Target, a winged helix-turn-helix domain-containing protein from Nocardioides: MALTNGTRKRTPQTEFKPYIVALLQEVGGEQHVDDLFAELEARMEPILLPGDYETMPPQNEVRWRYNARWARKALVDDGLLMPPRRPGFWELTSEGRAIIVD

Starting nanobody, numbered sequentially along its chain: QVQLVETGGGSVQAGDSLTLSCAASERISSINRMGWYRQVPGKEREPVAALNVRTGRPNYADSVEGRFTISRDNAKNTMYLRMSSLKPEDTAVYYCAAARGPNPARWKTYWGQGTQVTVSS

Co-folded model of the target and the binder:
Amino acid sequence: MALTNGTRKRTPQTEFKPYIVALLQEVGGEQHVDDLFAELEARMEPILLPGDYETMPPQNEVRWRYNARWARKALVDDGLLMPPRRPGFWELTSEGRAIIVD
Amino acid sequence: QVQLVETGGGSVQAGDSLTLSCAASERISSINRMGWYRQVPGKEREPVAALNVRTGRPNYADSVEGRFTISRDNAKNTMYLRMSSLKPEDTAVYYCAAARGPNPARWKTYWGQGTQVTVSS
Repeated sequence: MALTNGTRKRTPQTEFKPYIVALLQEVGGEQHVDDLFAELEARMEPILLPGDYETMPPQNEVRWRYNARWARKALVDDGLLMPPRRPGFWELTSEGRAIIVD
Repeated sequence: QVQLVETGGGSVQAGDSLTLSCAASERISSINRMGWYRQVPGKEREPVAALNVRTGRPNYADSVEGRFTISRDNAKNTMYLRMSSLKPEDTAVYYCAAARGPNPARWKTYWGQGTQVTVSS
């Protein structure tokens, strides 16, 4: 479901979660965030919305990247991604590697 | 609708091998992910092994890595789980699962009815 705030529509944070897991499963369970974001954007492009490309102060990070980082945090809480332990790397847990994404 | 039917469960002794089969009603090539879960009564269903159908890449839970092998036979429209060096803690109902859809946010998971595996000491 697309979210609408007071300005422009954006992709719900929860839709990022299955893409992140599926991508990491495809590349062997871990990936540096720079490569992950490039591939994630390419895969999610058909469902990204204009609000996803707005920048967020003060760091001016693009909104979809910010939401992907929050989706990562949720995946860590779910036990599917490892807590941060290597700078810049996102890593699946054993469970995260073995689930069927839905 | 994807229909999945598991076969091959049974009772074996610790250290034995057993192979589970999962026959699919749809061509496997139309399925994004397939895999196996297991459930002990009173516990949540847990993932065991998964197969990326497009790339052929398998993934395993740590508890079964090195002992279990997931594979497929597209001609028979069937996925397999070869289980070796079975332990009593592998005792569970094993479920075949398949995910299909246009993209990961829209994949739907279909489940089989399950097959019992019992491993005695």

The site spans helical target residues around E15 to E26 and S94 to A98, plus the tail from I99 to D102. All structures and binding outcomes here are computed, and none is measured. Each candidate makes substitutions in the binder and is compared with the incumbent, the best design so far.

## Candidate 1

CDR1 G35 grazes target I100, and CDR3 A105 rests against target E15 and Y19. What do G35->D and A105->S do?

Prediction: Binding is greatly reduced, and no reliable pose emerges. A charge near the nonpolar I100 may be costly, but the serine could also contribute.

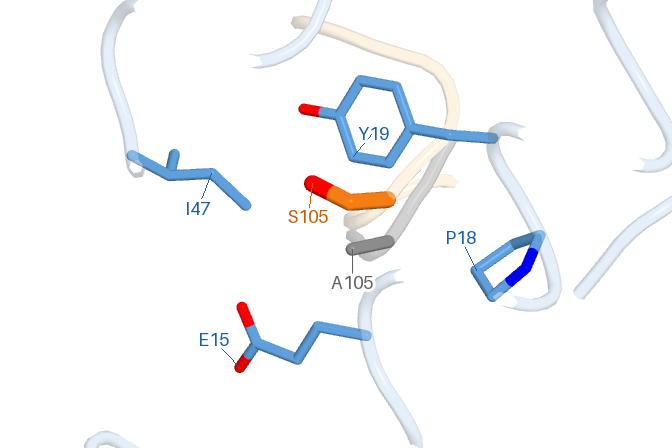
A105->S on the earlier pose near target E15 and Y19, with the old side chain gray, the new one orange and target residues blue. The close-ups each come from a single predicted structure, whose polar contacts are dashed; the text counts only contacts that most of the models share.

## Candidate 2

CDR3 P104 sits against target P18, Y19 and A22. How does P104->I fare?

Prediction: It is strongly disfavored by the calculation, with no dependable pose. Isoleucine is also nonpolar, so proline's compact shape or its restraint on the loop probably matters.

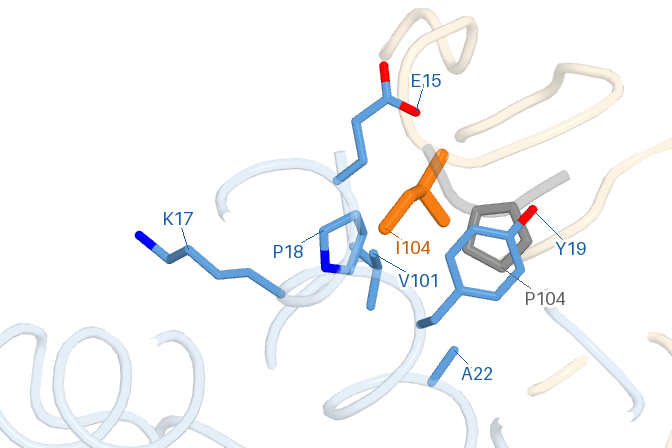
P104->I on the earlier pose near target P18, Y19 and A22.

## Candidate 3

Binder G35 skims target I100, while CDR2 A50 contacts target A98. What follows from G35->Y with A50->F?

Prediction: Predicted binding is essentially unchanged, and the incumbent stays. The pose shifts: Y35 hydrogen-bonds to target Q13, and F50 meets target W70, K73, A74 and D77. The rings may not fit the original arrangement.

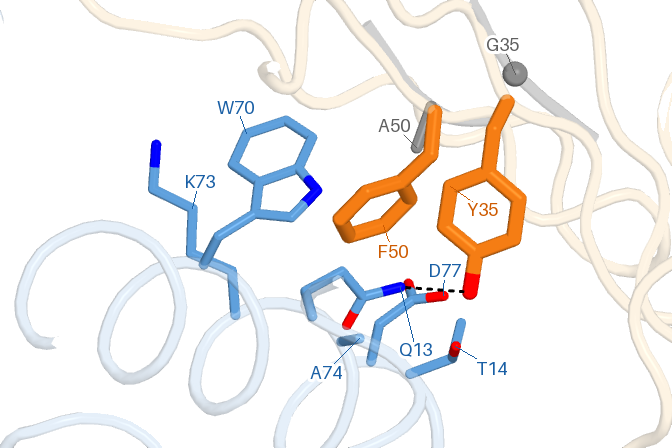
G35->Y and A50->F near target Q13, W70 and K73, with the old binder overlaid on the new pose.

## Candidate 4

CDR2 R54 forms a salt bridge with target E26 but lies near target R43, a like charge. CDR3 R106 pairs with target E15. What about R54->N and R106->Y?

Prediction: The candidate is predicted to bind far more weakly, without a credible pose. Losing the salt bridges plausibly outweighs any relief from repulsion.

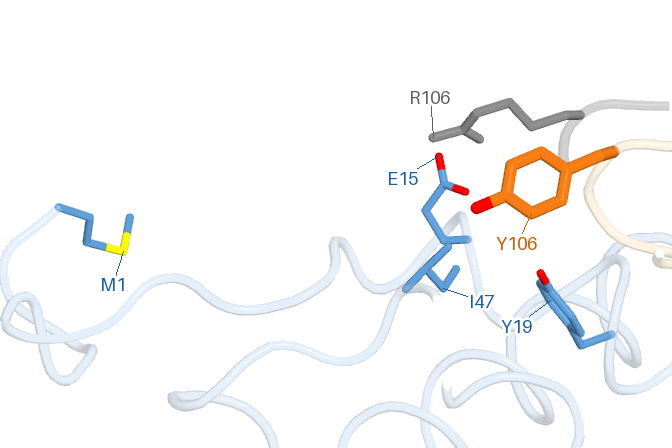
R106->Y near target E15 and Y19.

## Candidate 5

CDR2 R57 hydrogen-bonds to the backbone of target E26 and contacts E26 and G28. What is the effect of R57->I?

Prediction: It is predicted to impair binding. I57 touches only E26, and binder R33 trades its E26 salt bridge for a hydrogen bond and packing with target Q25. Those lost polar interactions may explain the decline in this background.

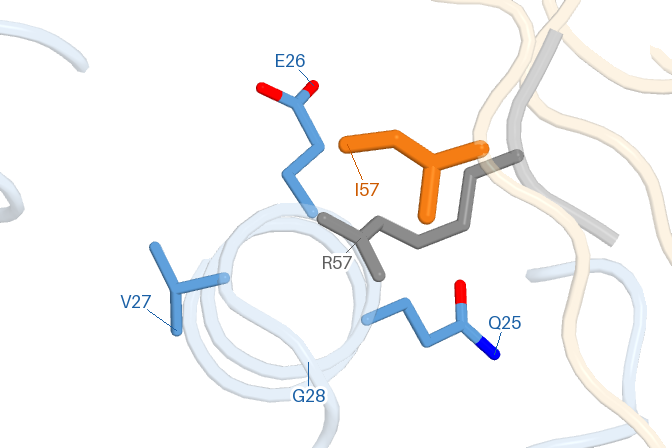
R57->I near target Q25, E26 and G28.

## Candidate 6

CDR1 R33 pairs with target E26 and lies against target I100, which binder G35 brushes. How do R33->L and G35->L compare?

Prediction: They are expected to reduce affinity sharply, leaving no trustworthy pose. Leucine cannot replace arginine's polar bonds, and added bulk at 35 may crowd the interface.

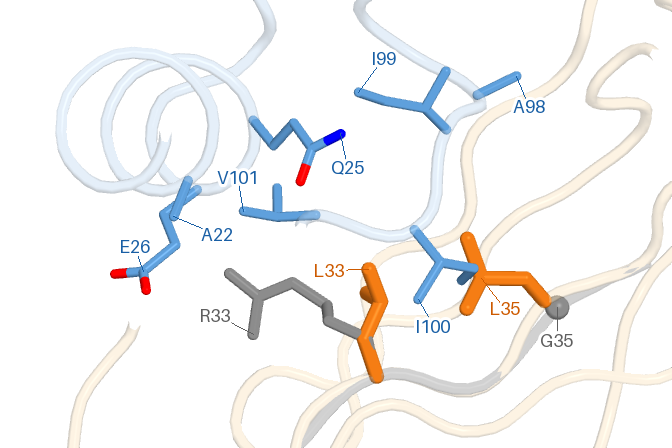
R33->L and G35->L on the earlier pose near target E26 and I100.

## Candidate 7

CDR2 N52 scarcely reaches target E26, and CDR3 A97 scarcely reaches target I100. What happens with N52->F and A97->L?

Prediction: Predicted binding is improved, making this the incumbent. F52 lies across target A22, Q25 and E26, while L97 meets I100. Binder R33 switches from E26 to Q25. Binder A50 gains packing on I100 as Y37 loses it, and binder W107 leaves A22. Better surface coverage may help, though neither substitution is isolated.

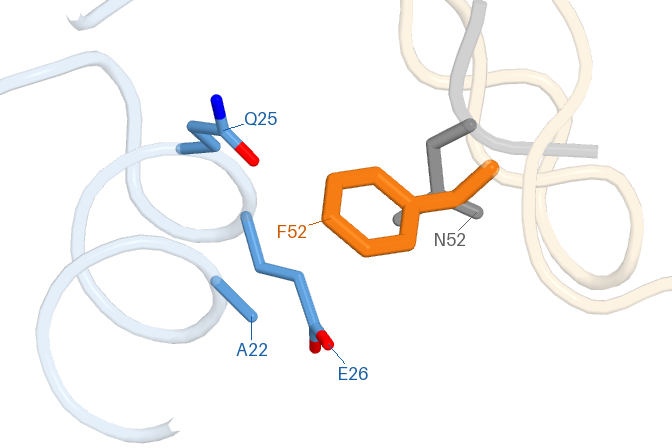
N52->F near target A22, Q25 and E26.

## Candidate 8

Binder F52 covers target A22, Q25 and E26, and CDR3 N103 hydrogen-bonds to and rests on target Y19. What comes of F52->N with N103->V?

Prediction: The pair is heavily disfavored by the calculation, and the pose is uncertain. It removes both aromatic packing and a polar partner for Y19, and either loss could contribute.

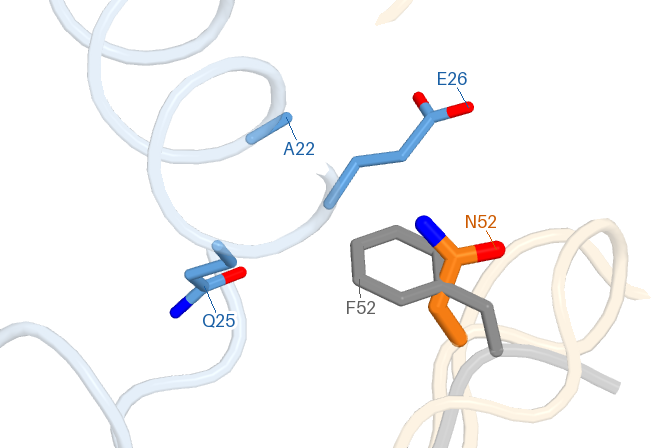
F52->N near target A22, Q25 and E26.

## Candidate 9

Binder N103 bonds to target Y19, and P104 nestles against target P18, Y19 and A22. What do N103->H and P104->V yield?

Prediction: Predicted binding is much reduced, with no settled pose. As in candidate 2, a branched residue replaces proline and may disturb the loop, although histidine's share is unknown.

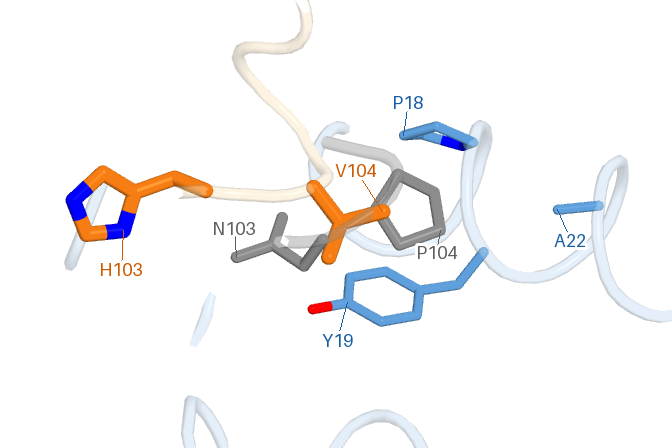
N103->H and P104->V on the earlier pose near target P18, Y19 and A22.

## Candidate 10

CDR2 N59 hydrogen-bonds to target Q25's backbone and touches target R97. CDR3 T109 has no persistent partner in this incumbent. How do N59->E and T109->Y perform?

Prediction: This candidate is predicted to bind much more weakly. In a changed pose, E59 grazes target G79 and Y109 hydrogen-bonds to target K17 and D78. These contacts apparently cannot replace the earlier interface.

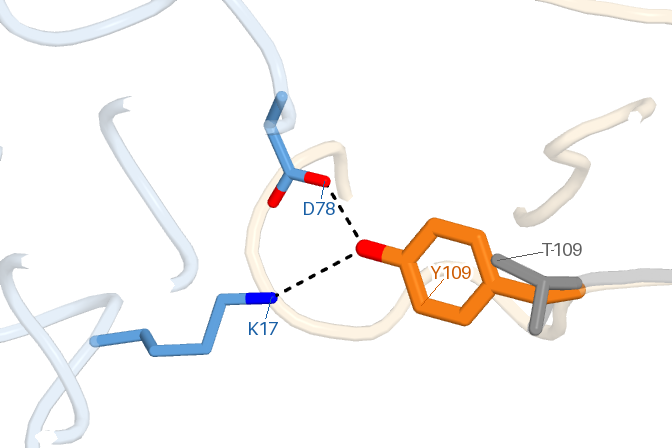
T109->Y near target K17 and D78, with the old binder overlaid on the new pose.

## Candidate 11

Binder R33 now hydrogen-bonds to target Q25 and the I99 backbone, and leans on target I100. What does R33->G do?

Prediction: It is predicted to impair binding severely, and no reliable pose remains. This lone substitution suggests that arginine's reach between the target's helix and tail is important.

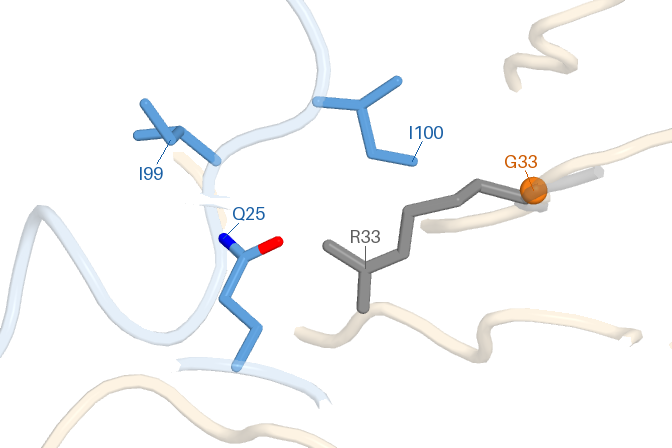
R33->G on the earlier pose near target Q25, I99 and I100.

## Candidate 12

Binder A105 touches target Y19, while T109 lacks a lasting contact. What results from A105->I and T109->D?

Prediction: The calculation strongly disfavors them and finds no convincing pose. Isoleucine might crowd Y19, or aspartate might repel target D102.

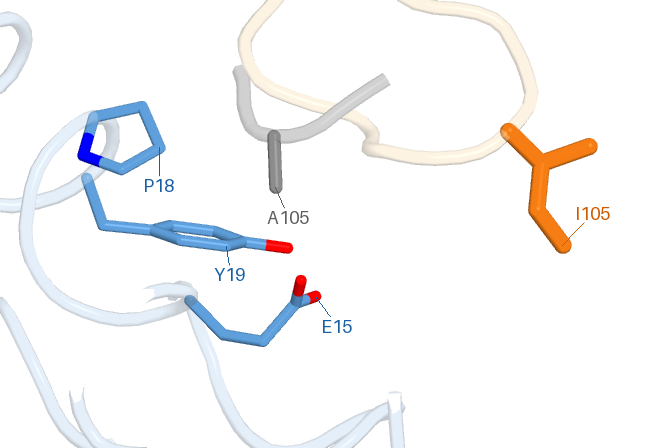
A105->I on the earlier pose near target E15, P18 and Y19.

## Candidate 13

Binder R57 still contacts target E26 and hydrogen-bonds to its backbone. What does R57->I do alongside binder F52 and L97?

Prediction: It is expected to enhance affinity and joins the incumbent. I57 only brushes target Q25 and E26, so its contacts do not explain the gain. Unlike in candidate 5, F52 already covers this patch and R33 has already left E26, which may make R57 dispensable.

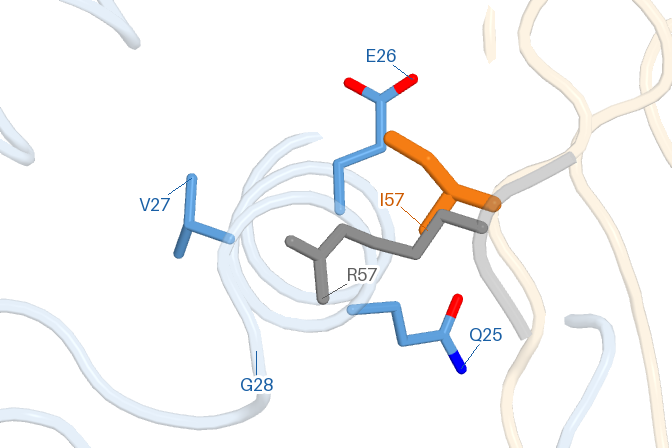
R57->I near target Q25 and E26.

## Candidate 14

Binder G35 lies at the edge of target I100, and N103 hydrogen-bonds to target Y19. How do G35->M and N103->R fare?

Prediction: Predicted binding is greatly reduced, with no dependable pose. Both side chains are longer, and either may exceed the available space.

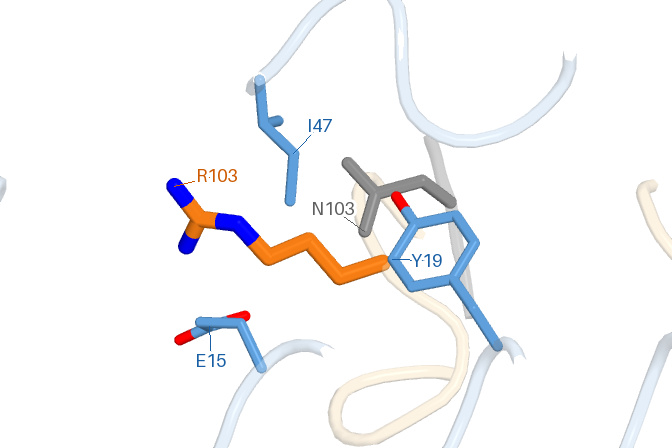
N103->R near target E15 and Y19.

## Candidate 15

CDR3 A99 makes only a glancing contact with target I100. What follows from A99->R?

Prediction: The candidate is predicted to bind far more weakly. R99 hydrogen-bonds to I100's backbone and contacts target I100 and V101, and binder Y37 regains I100. However, binder R33, P104 and A105 lose packing on target I100, A22 and E15, respectively. The arginine seems to gain its contacts at its neighbors' expense.

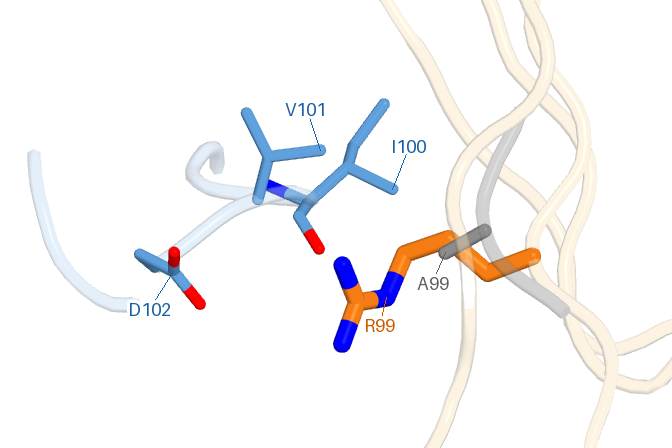
A99->R near target I100, V101 and D102.

## Candidate 16

CDR2 T55 has no consistent target partner, and binder L97 presses on target I100. What happens with T55->S and L97->A?

Prediction: The pair is favored by the calculation and becomes the incumbent. S55 has no steady partner either, and A97 just skims I100. Binder R33 gains hydrogen bonds to the backbone of target R97 and I99, and Y37 regains I100 packing. Binder A50 loses I100, A105 loses target E15, and D62 loses a hydrogen bond to target S94. Alanine may let the tail settle better, but serine's role cannot be separated.

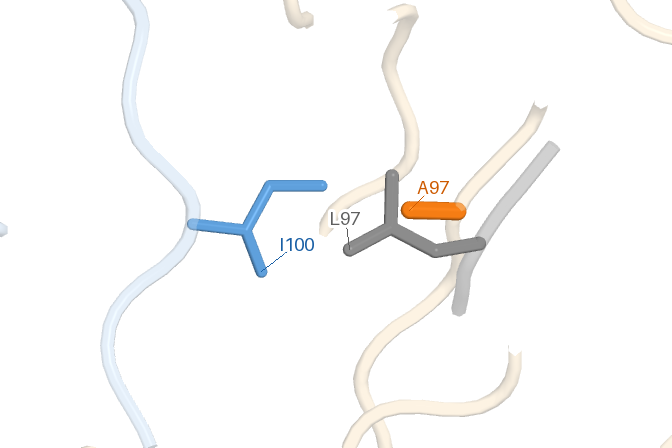
L97->A beside target I100.

## The resulting design

The best design carries N52->F, T55->S and R57->I. It has a confidently modelled interface and is predicted to bind far more tightly than the start.

Final sequence: QVQLVETGGGSVQAGDSLTLSCAASERISSINRMGWYRQVPGKEREPVAALFVRSGIPNYADSVEGRFTISRDNAKNTMYLRMSSLKPEDTAVYYCAAARGPNPARWKTYWGQGTQVTVSS

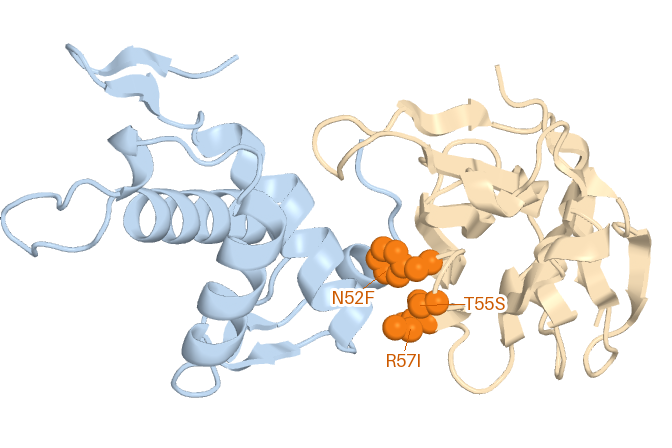
The final complex, with the target pale blue, the binder pale orange and side chains that differ from the start as orange spheres.

## What this target wants

The predictions favor a binder that holds both the target's P18 to E26 helix and its tail. Binder R33 links them, its long side chain donating hydrogen bonds to target Q25 and the R97 and I99 backbone. Aromatic F52 covers target A22, Q25 and E26, and isoleucine at 57 is favored only in designs containing it.

On CDR3, the predictions favor keeping proline at 104, flanked by small N103 and A105 against target Y19, though those neighbors are never changed alone. Salt bridges join binder R106 to target E15 and binder D62 to target R97. Binder Y37, P47, W107 and T109 line the target from E95 to D102, though the first three are never varied.

The calculations argue against stripping the side chain from binder 33, putting branched residues at 104 or placing arginine at 99. Near target I100, extra bulk gives no consistent predicted benefit, so judge a new contact by what it displaces.